Student: The target is a DUF3006 domain-containing protein from Bacillales: MDDSTSKNSCAIQRVGKIIKLEDQTVIMLINGKQIEVPLTKIAGEIVPGDLVVWSGKSWSRKSDIV
The starting nanobody, numbered sequentially along its chain, is: DVQLVESGGGLVQAGGSLRLSCAASGFTSRKTWAYWGRQAPGKGREWVSGISWSGGRTAYASSVKGRFTISRDNAKNTLYLQMNNLKPEDTALYYCAKRKRKSPFGFYWGQGTQVTVSS

Here is the predicted structure of the unmutated complex.
């Protein structure tokens, strides 16, 4: 039986691209829009150019998830 | 406790060079990235450069790419920033930083070293 009982609902996984690091925030590109995200919500090591994924509590570098 | 102490700042004419150092003490980890940031008078603090713990990956703000070079010496627990072709707009308090490893995330910051570039 198809285990897509959730109707193929991809959890809405927001993938962001780090554009710029600032003192207490980062500028992140999500779906073509730049947003400002607090550094307290960014786990681990990041630099501009990194892809990050929302884990429910924080953004983490995408390669660290694999 | 982590302590970060910057040095090497000073007054330099435009076109000149400076090399900044950041000595770390207390708990240190070769598994963390290290960063340089700066804050110009009347402006917010901005990220300048970062380097992986191995030194194999580096990143730079576009405003300094090609002029600044980050490096580290893990045996001395020291981070460096070589600044060449300095411009008046590079005038700022320069500080090093390391990421906090636990939530709430953020940075441990140094006290800063002043760099002033005269025209």
């Amino acid at each position: 039986m198809d285990d897509s009982t959730s109707k193929n609902s991809c959890a809405i996984q927001r993938v962001g691209k780090i554009i710029k690091l600032e003192d207490q925030t980062v500028i992140m590109l999500i779906n073509g829009k730049q947003i400002e995200v607090p550094l307290t919500k960014i786990a681990g090591e990041i630099v501009p150019g990194d892809l990050v994924v929302w884990s429910g509590k924080s953004w983490s570098r995408k390669s660290d998830i694999v | 406790d982590v302590q970060l102490v910057e040095s090497g700042g000073g007054l330099v004419q435009a076109g000149g060079s400076l090399r900044l150092s950041c000595a770390a003490s207390g708990f240190t980890s070769r598994k963390t990235w290290a960063y340089w940031g700066r804050q110009a008078p009347g402006k917010g603090r901005e990220w300048v450069s970062g380097i992986s713990w191995s030194g194999g990956r580096t990143a730079y703000a576009s405003s300094v790419k090609g002029r600044f070079t980050i490096s580290r010496d893990n045996a001395k627990n020291t981070l460096y920033l070589q600044m060449n072709n300095l411009k008046p707009e590079d005038t700022a308090l320069y500080y090093c930083a390391k990421r906090k490893r636990k939530s709430p995330f953020g940075f441990y910051w140094g006290q800063g070293t002043q760099v002033t570039v005269s025209s």
All structures and binding outcomes here are computed predictions, not measurements.

W33A replaces the binder's CDR1 Trp33, which lies against target Glu45 and Val47 and makes a backbone hydrogen bond to Glu45. Which way does binding move?

Tutor: Predicted binding improves, so this becomes the template for further replacements. Ala33 keeps the Glu45 contacts but loses Val47. Binder Trp53 and Arg57 now bond to target Glu45, while binder Tyr35 releases it and meets target Leu21. Removing the bulky ring probably lets the neighbors settle differently.

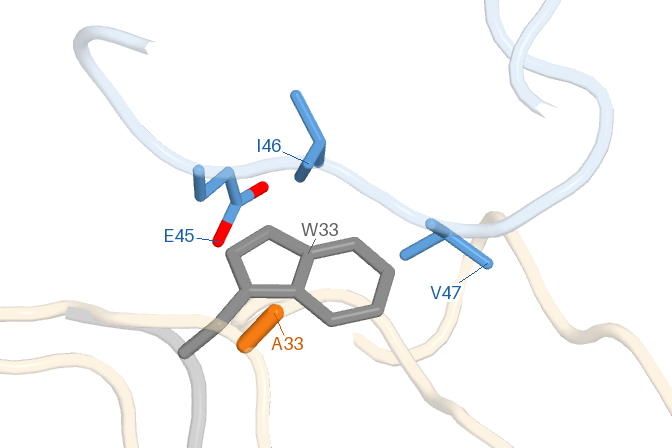
W33A, with the old side chain gray, the new one orange, and target Glu45, Ile46 and Val47 blue. Only one of the repeated predictions is pictured each time, with dashes for its possible hydrogen bonds; a bond that most other predictions lack is treated as absent in the text.

Student: S52Y changes CDR2 Ser52, which only grazes target Glu45 and Val47. Stronger or weaker?

Tutor: Weaker, in the prediction. The tyrosine adds packing and hydrogen bonds to target Asp50 and Arg61, but binder Arg57 loses its salt bridge to target Glu45. The ring may displace a more valuable interaction.

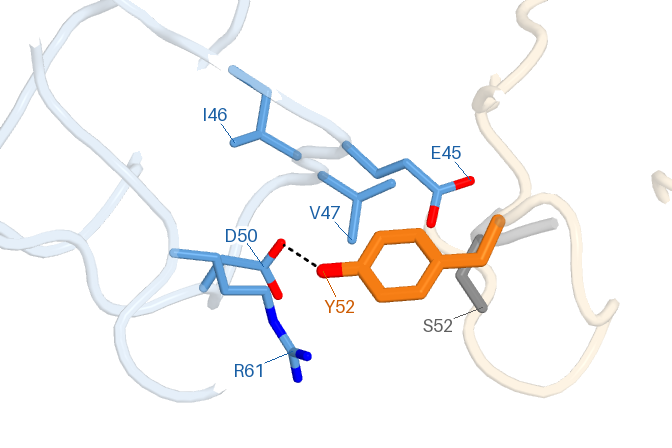
S52Y beside target Glu45, Val47, Asp50 and Arg61.

Student: Now R57F, R99Q and F107T together. CDR2 Arg57 forms salt bridges with target Glu45 and Asp50. In CDR3, Arg99 bonds to the target backbone at Leu39, Ile42 and Gly44, and Phe107 touches target Leu21 and Leu39. Does this design beat the template?

Tutor: No, it is predicted to be far weaker, and its placement is uncertain. Losing both arginines could remove important polar anchors, but no single replacement can be blamed.

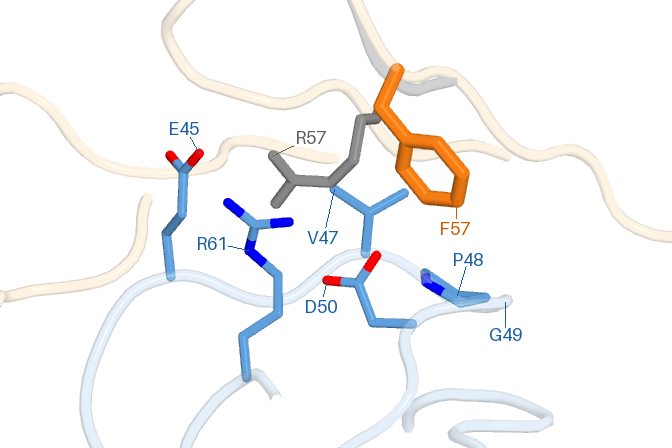
R57F laid onto the earlier design's pose, near target Glu45, Asp50 and Arg61.

Student: CDR3 Pro104 has no steady target contact. Should P104N go into affinity maturation?

Tutor: It is optional; predicted binding seems unaffected, and the template stays. The asparagine merely brushes target Thr40, probably too lightly to matter.

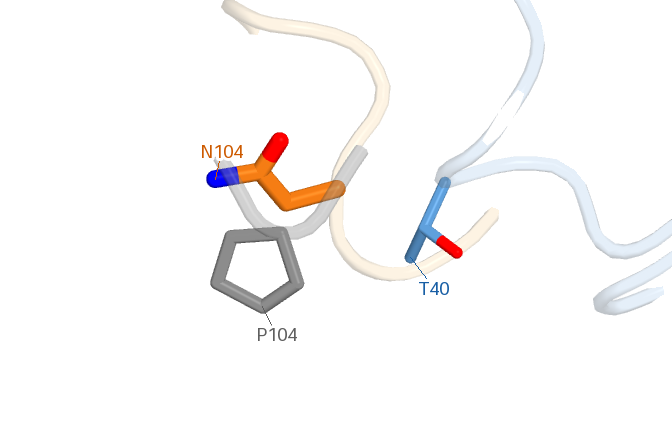
P104N near target Thr40.

Student: CDR1 Tyr35 rests on target Leu21 and hydrogen bonds to the backbone of target Ile46. Where does Y35M take binding?

Tutor: Sharply downward, as modelled, with no reliable pose. Methionine is hydrophobic but has neither ring nor hydroxyl, which suggests this site needs tyrosine's combination of packing and hydrogen bonding.

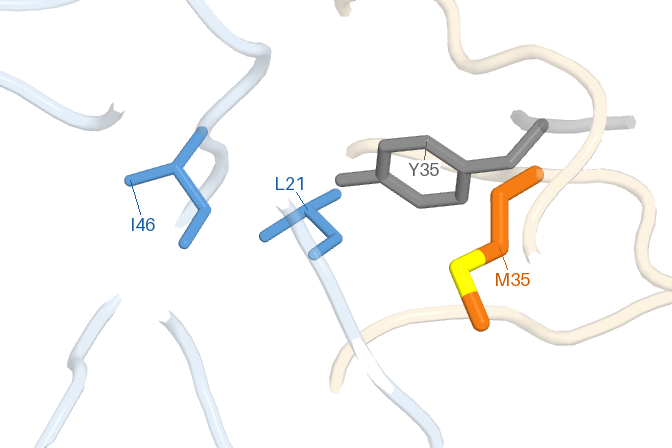
Y35M beside target Leu21 and Ile46.

Student: S52F returns to binder Ser52, with its faint contact to target Glu45 and Val47. Stronger or weaker?

Tutor: Predicted weaker. There is no dependable pose to read contacts from, but both aromatic replacements lose ground here, suggesting limited room.

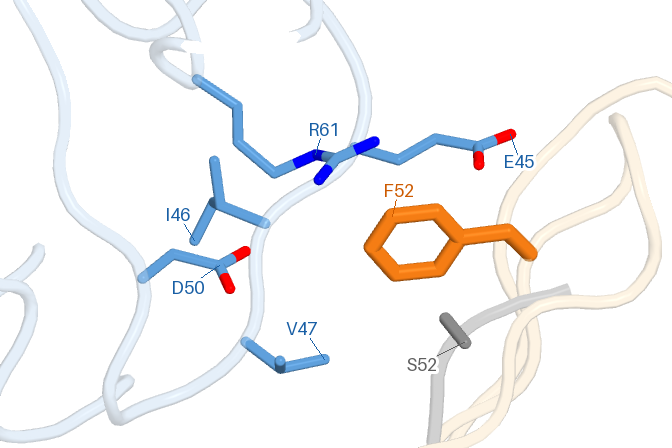
S52F near target Glu45, Val47, Asp50 and Arg61.

Student: F105A trims CDR3 Phe105, which leans on target Thr40. Is this design stronger than the template?

Tutor: Yes, it is predicted stronger and becomes the template. Ala105 touches both target Leu39 and Thr40, and binder Phe107 reaches target Asp23, though framework Trp47 leaves target Leu21. A methyl group may let the loop sit closer.

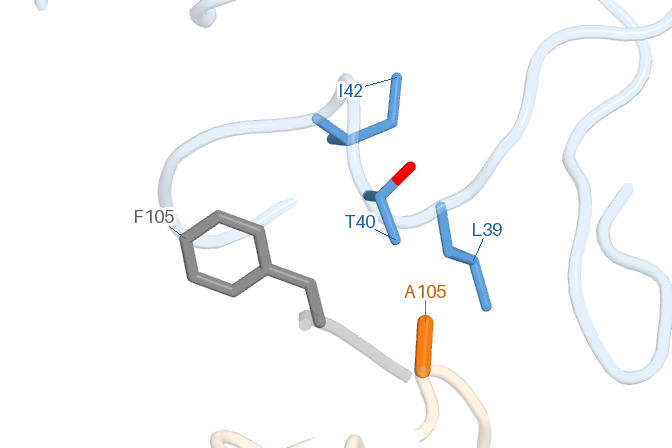
F105A beside target Leu39, Thr40 and Ile42.

Student: Binder Arg57 pairs with target Glu45 and Asp50, but also lies against the like-charged target Arg61. Should R57A go forward?

Tutor: No; it seems to undermine predicted binding severely, leaving no trustworthy pose. The two salt bridges apparently outweigh any repulsion.

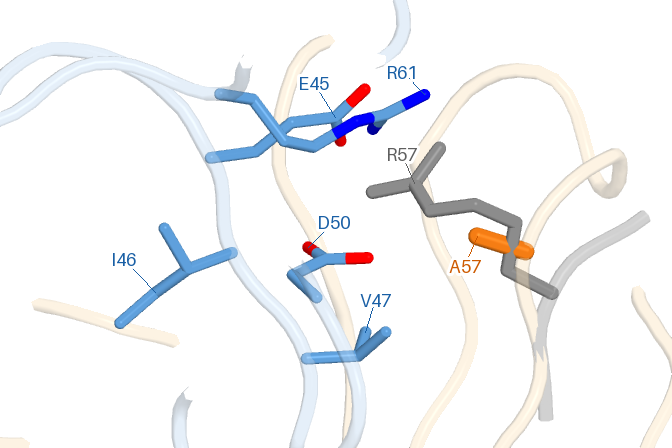
R57A near target Glu45, Asp50 and Arg61.

Student: A34M comes with F107L. CDR1 Ala34 has no stable target contact, while CDR3 Phe107 touches target Leu21, Asp23 and Leu39. Which way does binding go?

Tutor: Upward in the prediction, and both enter the template. Leu107 still touches both leucines and adds a backbone-to-backbone hydrogen bond with target Asp23, which also bonds to framework Trp109. Met34 makes no steady contact. Leucine may let the backbones approach, but an internal effect of methionine is also possible.

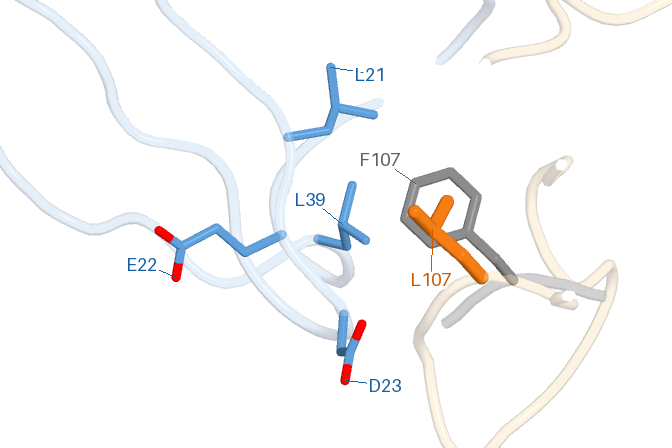
F107L beside target Leu21, Glu22, Asp23 and Leu39.

Student: Consider W53H, R99I and G106F. CDR2 Trp53 makes a backbone hydrogen bond to target Glu45. CDR3 Arg99 bonds to the target backbone at Leu39, Ile42 and Gly44, and binder Gly106 skims target Asp23, Gln24 and Leu39. Stronger or weaker?

Tutor: Stronger, as computed, so all three join the template. His53 keeps the backbone bond and adds packing and another hydrogen bond to Glu45. Ile99 meets target Leu21, while binder Arg101 takes over the bonds to Ile42 and Gly44. Phe106 still only skims the surface. Adding hydrophobic contact while preserving polar bonds may explain the gain, though no replacement is isolated.

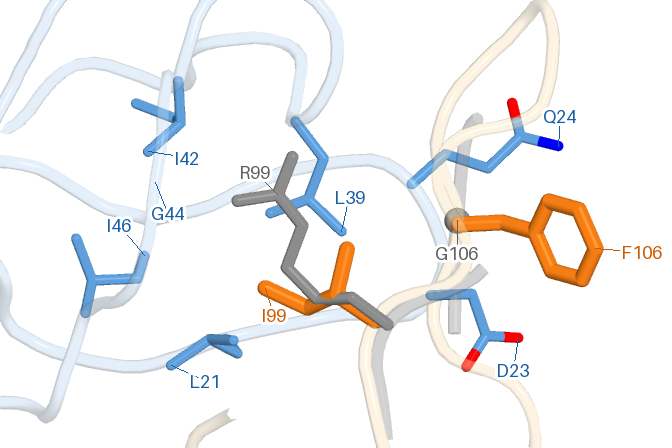
R99I and G106F near target Leu21, Asp23, Leu39, Ile42 and Gly44.

Student: Binder Ala105 touches target Leu39 and makes a backbone hydrogen bond to target Thr40. Is A105I stronger than the template?

Tutor: No, predicted weaker. Isoleucine contacts both residues but loses the hydrogen bond, perhaps because its bulk holds the backbone away.

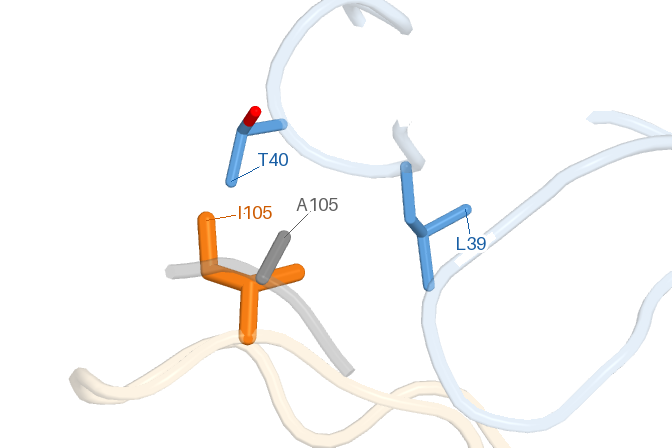
A105I beside target Leu39 and Thr40.

Student: A105L replaces that same alanine against target Leu39 and Thr40. Does it belong in affinity maturation?

Tutor: No; predicted binding falls steeply. Leucine also touches both without the hydrogen bond, and binder Arg101 loses its bonds to the target backbone. A new salt bridge from framework Arg45 to target Asp23 does not compensate. Bulk here probably shifts CDR3, with side-chain shape affecting how much.

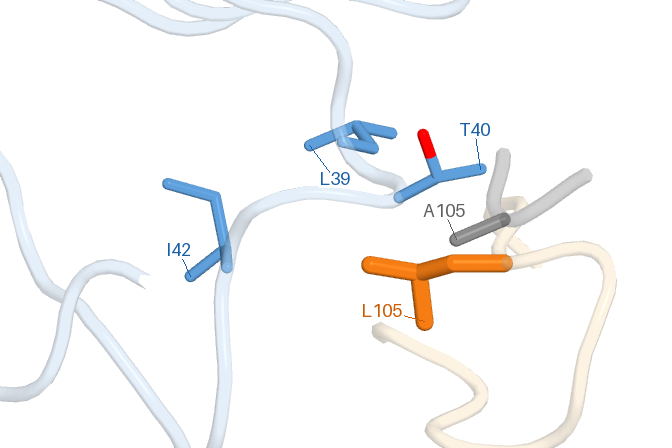
A105L beside target Leu39, Thr40 and Ile42.

Student: CDR2 Ser54 makes no lasting target contact. Which way does S54D move binding?

Tutor: Neither way appreciably, in the prediction, so the template stays. The aspartate also finds no partner, which likely explains why its charge matters little.

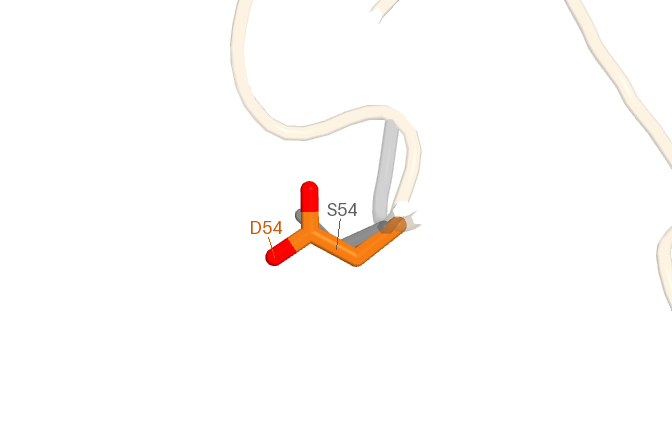
S54D, with no target residue close enough to draw.

Student: T32Q is paired with P104G. CDR1 Thr32 grazes target Glu45, and CDR3 Pro104 grazes target Gln24 and Thr40. Stronger or weaker?

Tutor: Neither; predicted binding is about equal, and the pair is not kept. Both new residues remain peripheral. Binder Ala105 trades its hydrogen bond to target Thr40 for packing, so losing that bond alone may not explain the results for larger residues at 105.

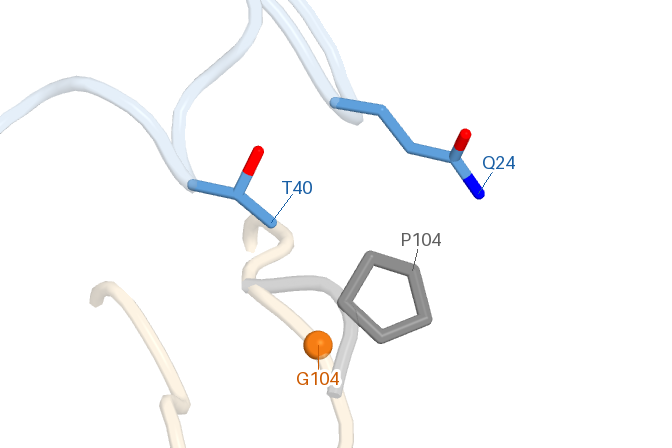
P104G near target Gln24 and Thr40.

Student: Take H53K, I99M and L107Y. Binder His53 hydrogen bonds to target Glu45, and binder Ile99 touches target Leu21. Binder Leu107 lies along target Leu21, Glu22 and Asp23, bonding to the Asp23 backbone. Is this design stronger than the template?

Tutor: No, it is modelled as far weaker. Lys53 touches Glu45 without hydrogen bonds, Met99 leaves Leu21, and Tyr107 moves to target Leu39. Binder Arg57 loses its bridge to Glu45, and binder Arg101 its bonds to the target backbone. Several anchors seem to loosen together, and the blame cannot be divided.

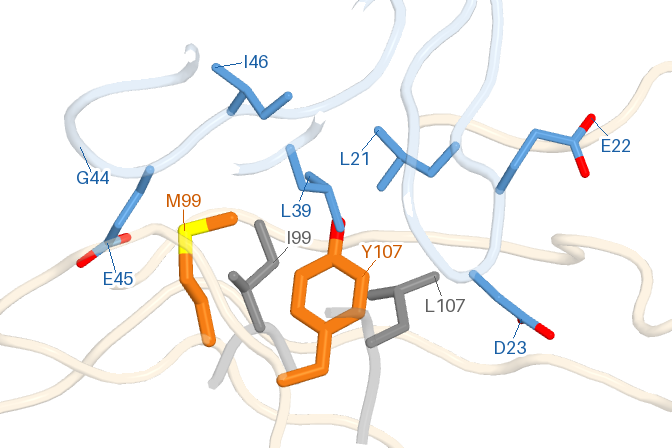
L107Y and I99M near target Leu21, Asp23, Leu39 and Glu45.

Student: Binder Arg57 still bridges target Glu45 and Asp50 in the template. Should R57S be carried forward?

Tutor: No; it is expected to weaken binding. Serine only brushes target Val47 and Arg61. It is polar, but presumably cannot substitute for arginine's reach and charge.

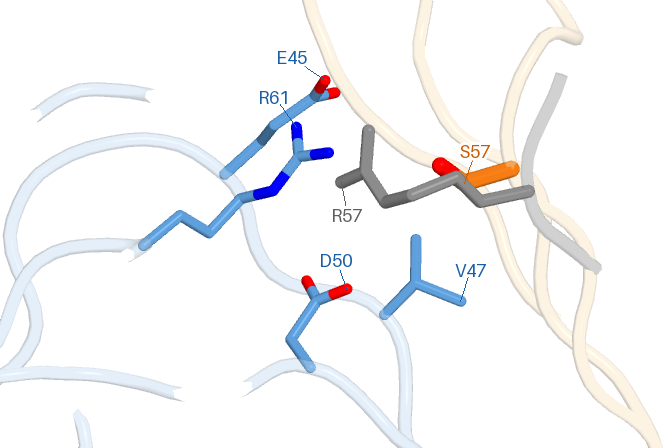
R57S near target Glu45, Val47, Asp50 and Arg61.

Student: CDR1 Arg30 has no consistent target contact. In which direction does R30S shift binding?

Tutor: No real shift is predicted, and the template stays. Serine makes no steady contact either, so this charge appears dispensable for binding.

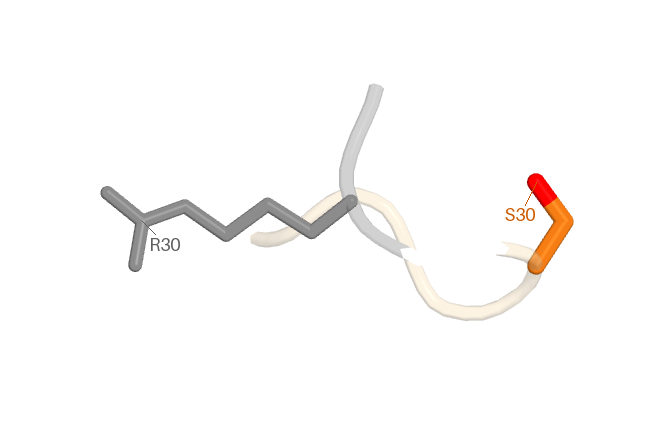
R30S, with the old binder laid onto the new pose and no target residue close enough to draw.

Student: CDR3 Phe106 lightly touches target Asp23, Gln24 and Leu39. Is F106R stronger or weaker?

Tutor: About equal, as computed, so it is not adopted. Arginine lies against Asp23 and Gln24 and forms a salt bridge with Asp23. The cost of stripping water from those charges may cancel the benefit.

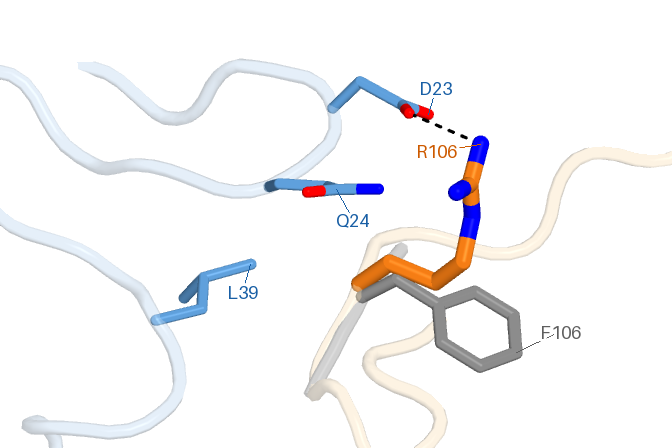
F106R beside target Asp23, Gln24 and Leu39.

Student: P104H replaces binder Pro104, at the fringe of target Gln24 and Thr40. Does it bind better than the template?

Tutor: No, it is predicted to be equivalent, and the template stands. Histidine stays at the same fringe. As with asparagine and glycine, there is probably too little contact to matter.

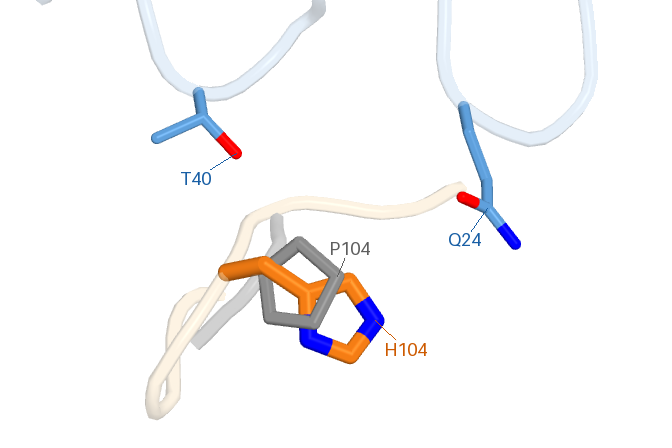
P104H near target Gln24 and Thr40.

Student: Which design is best overall?

Tutor: The one carrying W33A, A34M, W53H, R99I, F105A, G106F and F107L. Its predicted binding is far better than the starting design's, and its modelled interface is moderately confident.

Its sequence is: DVQLVESGGGLVQAGGSLRLSCAASGFTSRKTAMYWGRQAPGKGREWVSGISHSGGRTAYASSVKGRFTISRDNAKNTLYLQMNNLKPEDTALYYCAKIKRKSPAFLYWGQGTQVTVSS

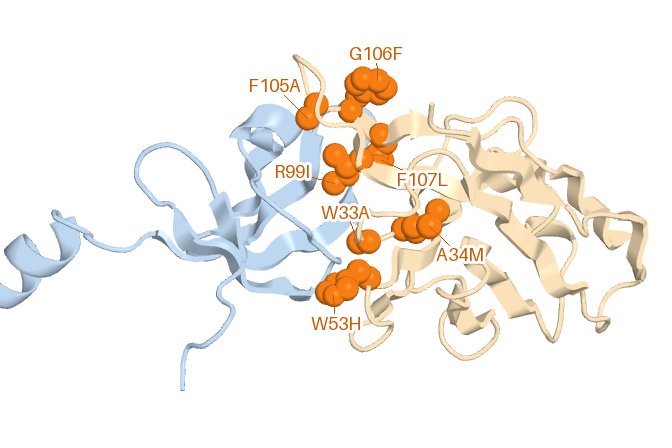
The final complex, with the target pale blue, the binder pale orange and side chains that differ from the start as orange spheres.

Student: What does this target want from a binder?

Tutor: The predictions favor a polar network around target Glu45 and Asp50. Binder Arg57 supplies a long, positive side chain that bridges both, while binder Ala33 and His53 hydrogen bond to Glu45. Binder Tyr35 provides a ring for target Leu21 and a hydrogen bond to the backbone of target Ile46.

In CDR3, they favor aliphatic Ile99 and Leu107 against target Leu21, although these, like His53, are supported only in combinations. The target's backbone offers further hydrogen bonds, at Asp23 for binder Leu107 and at Ile42 and Gly44 for binder Arg101. Small Ala105 suits the space beside target Leu39 and Thr40.

They disfavor replacing binder Tyr35 or Arg57, putting aromatic rings at binder position 52, or having tryptophan at 33 or bulky side chains at 105. The replacements at binder positions 30, 32, 54 and 104 change little, as does arginine at 106. Extra contacts tend to bring no predicted gain when they displace the existing anchors.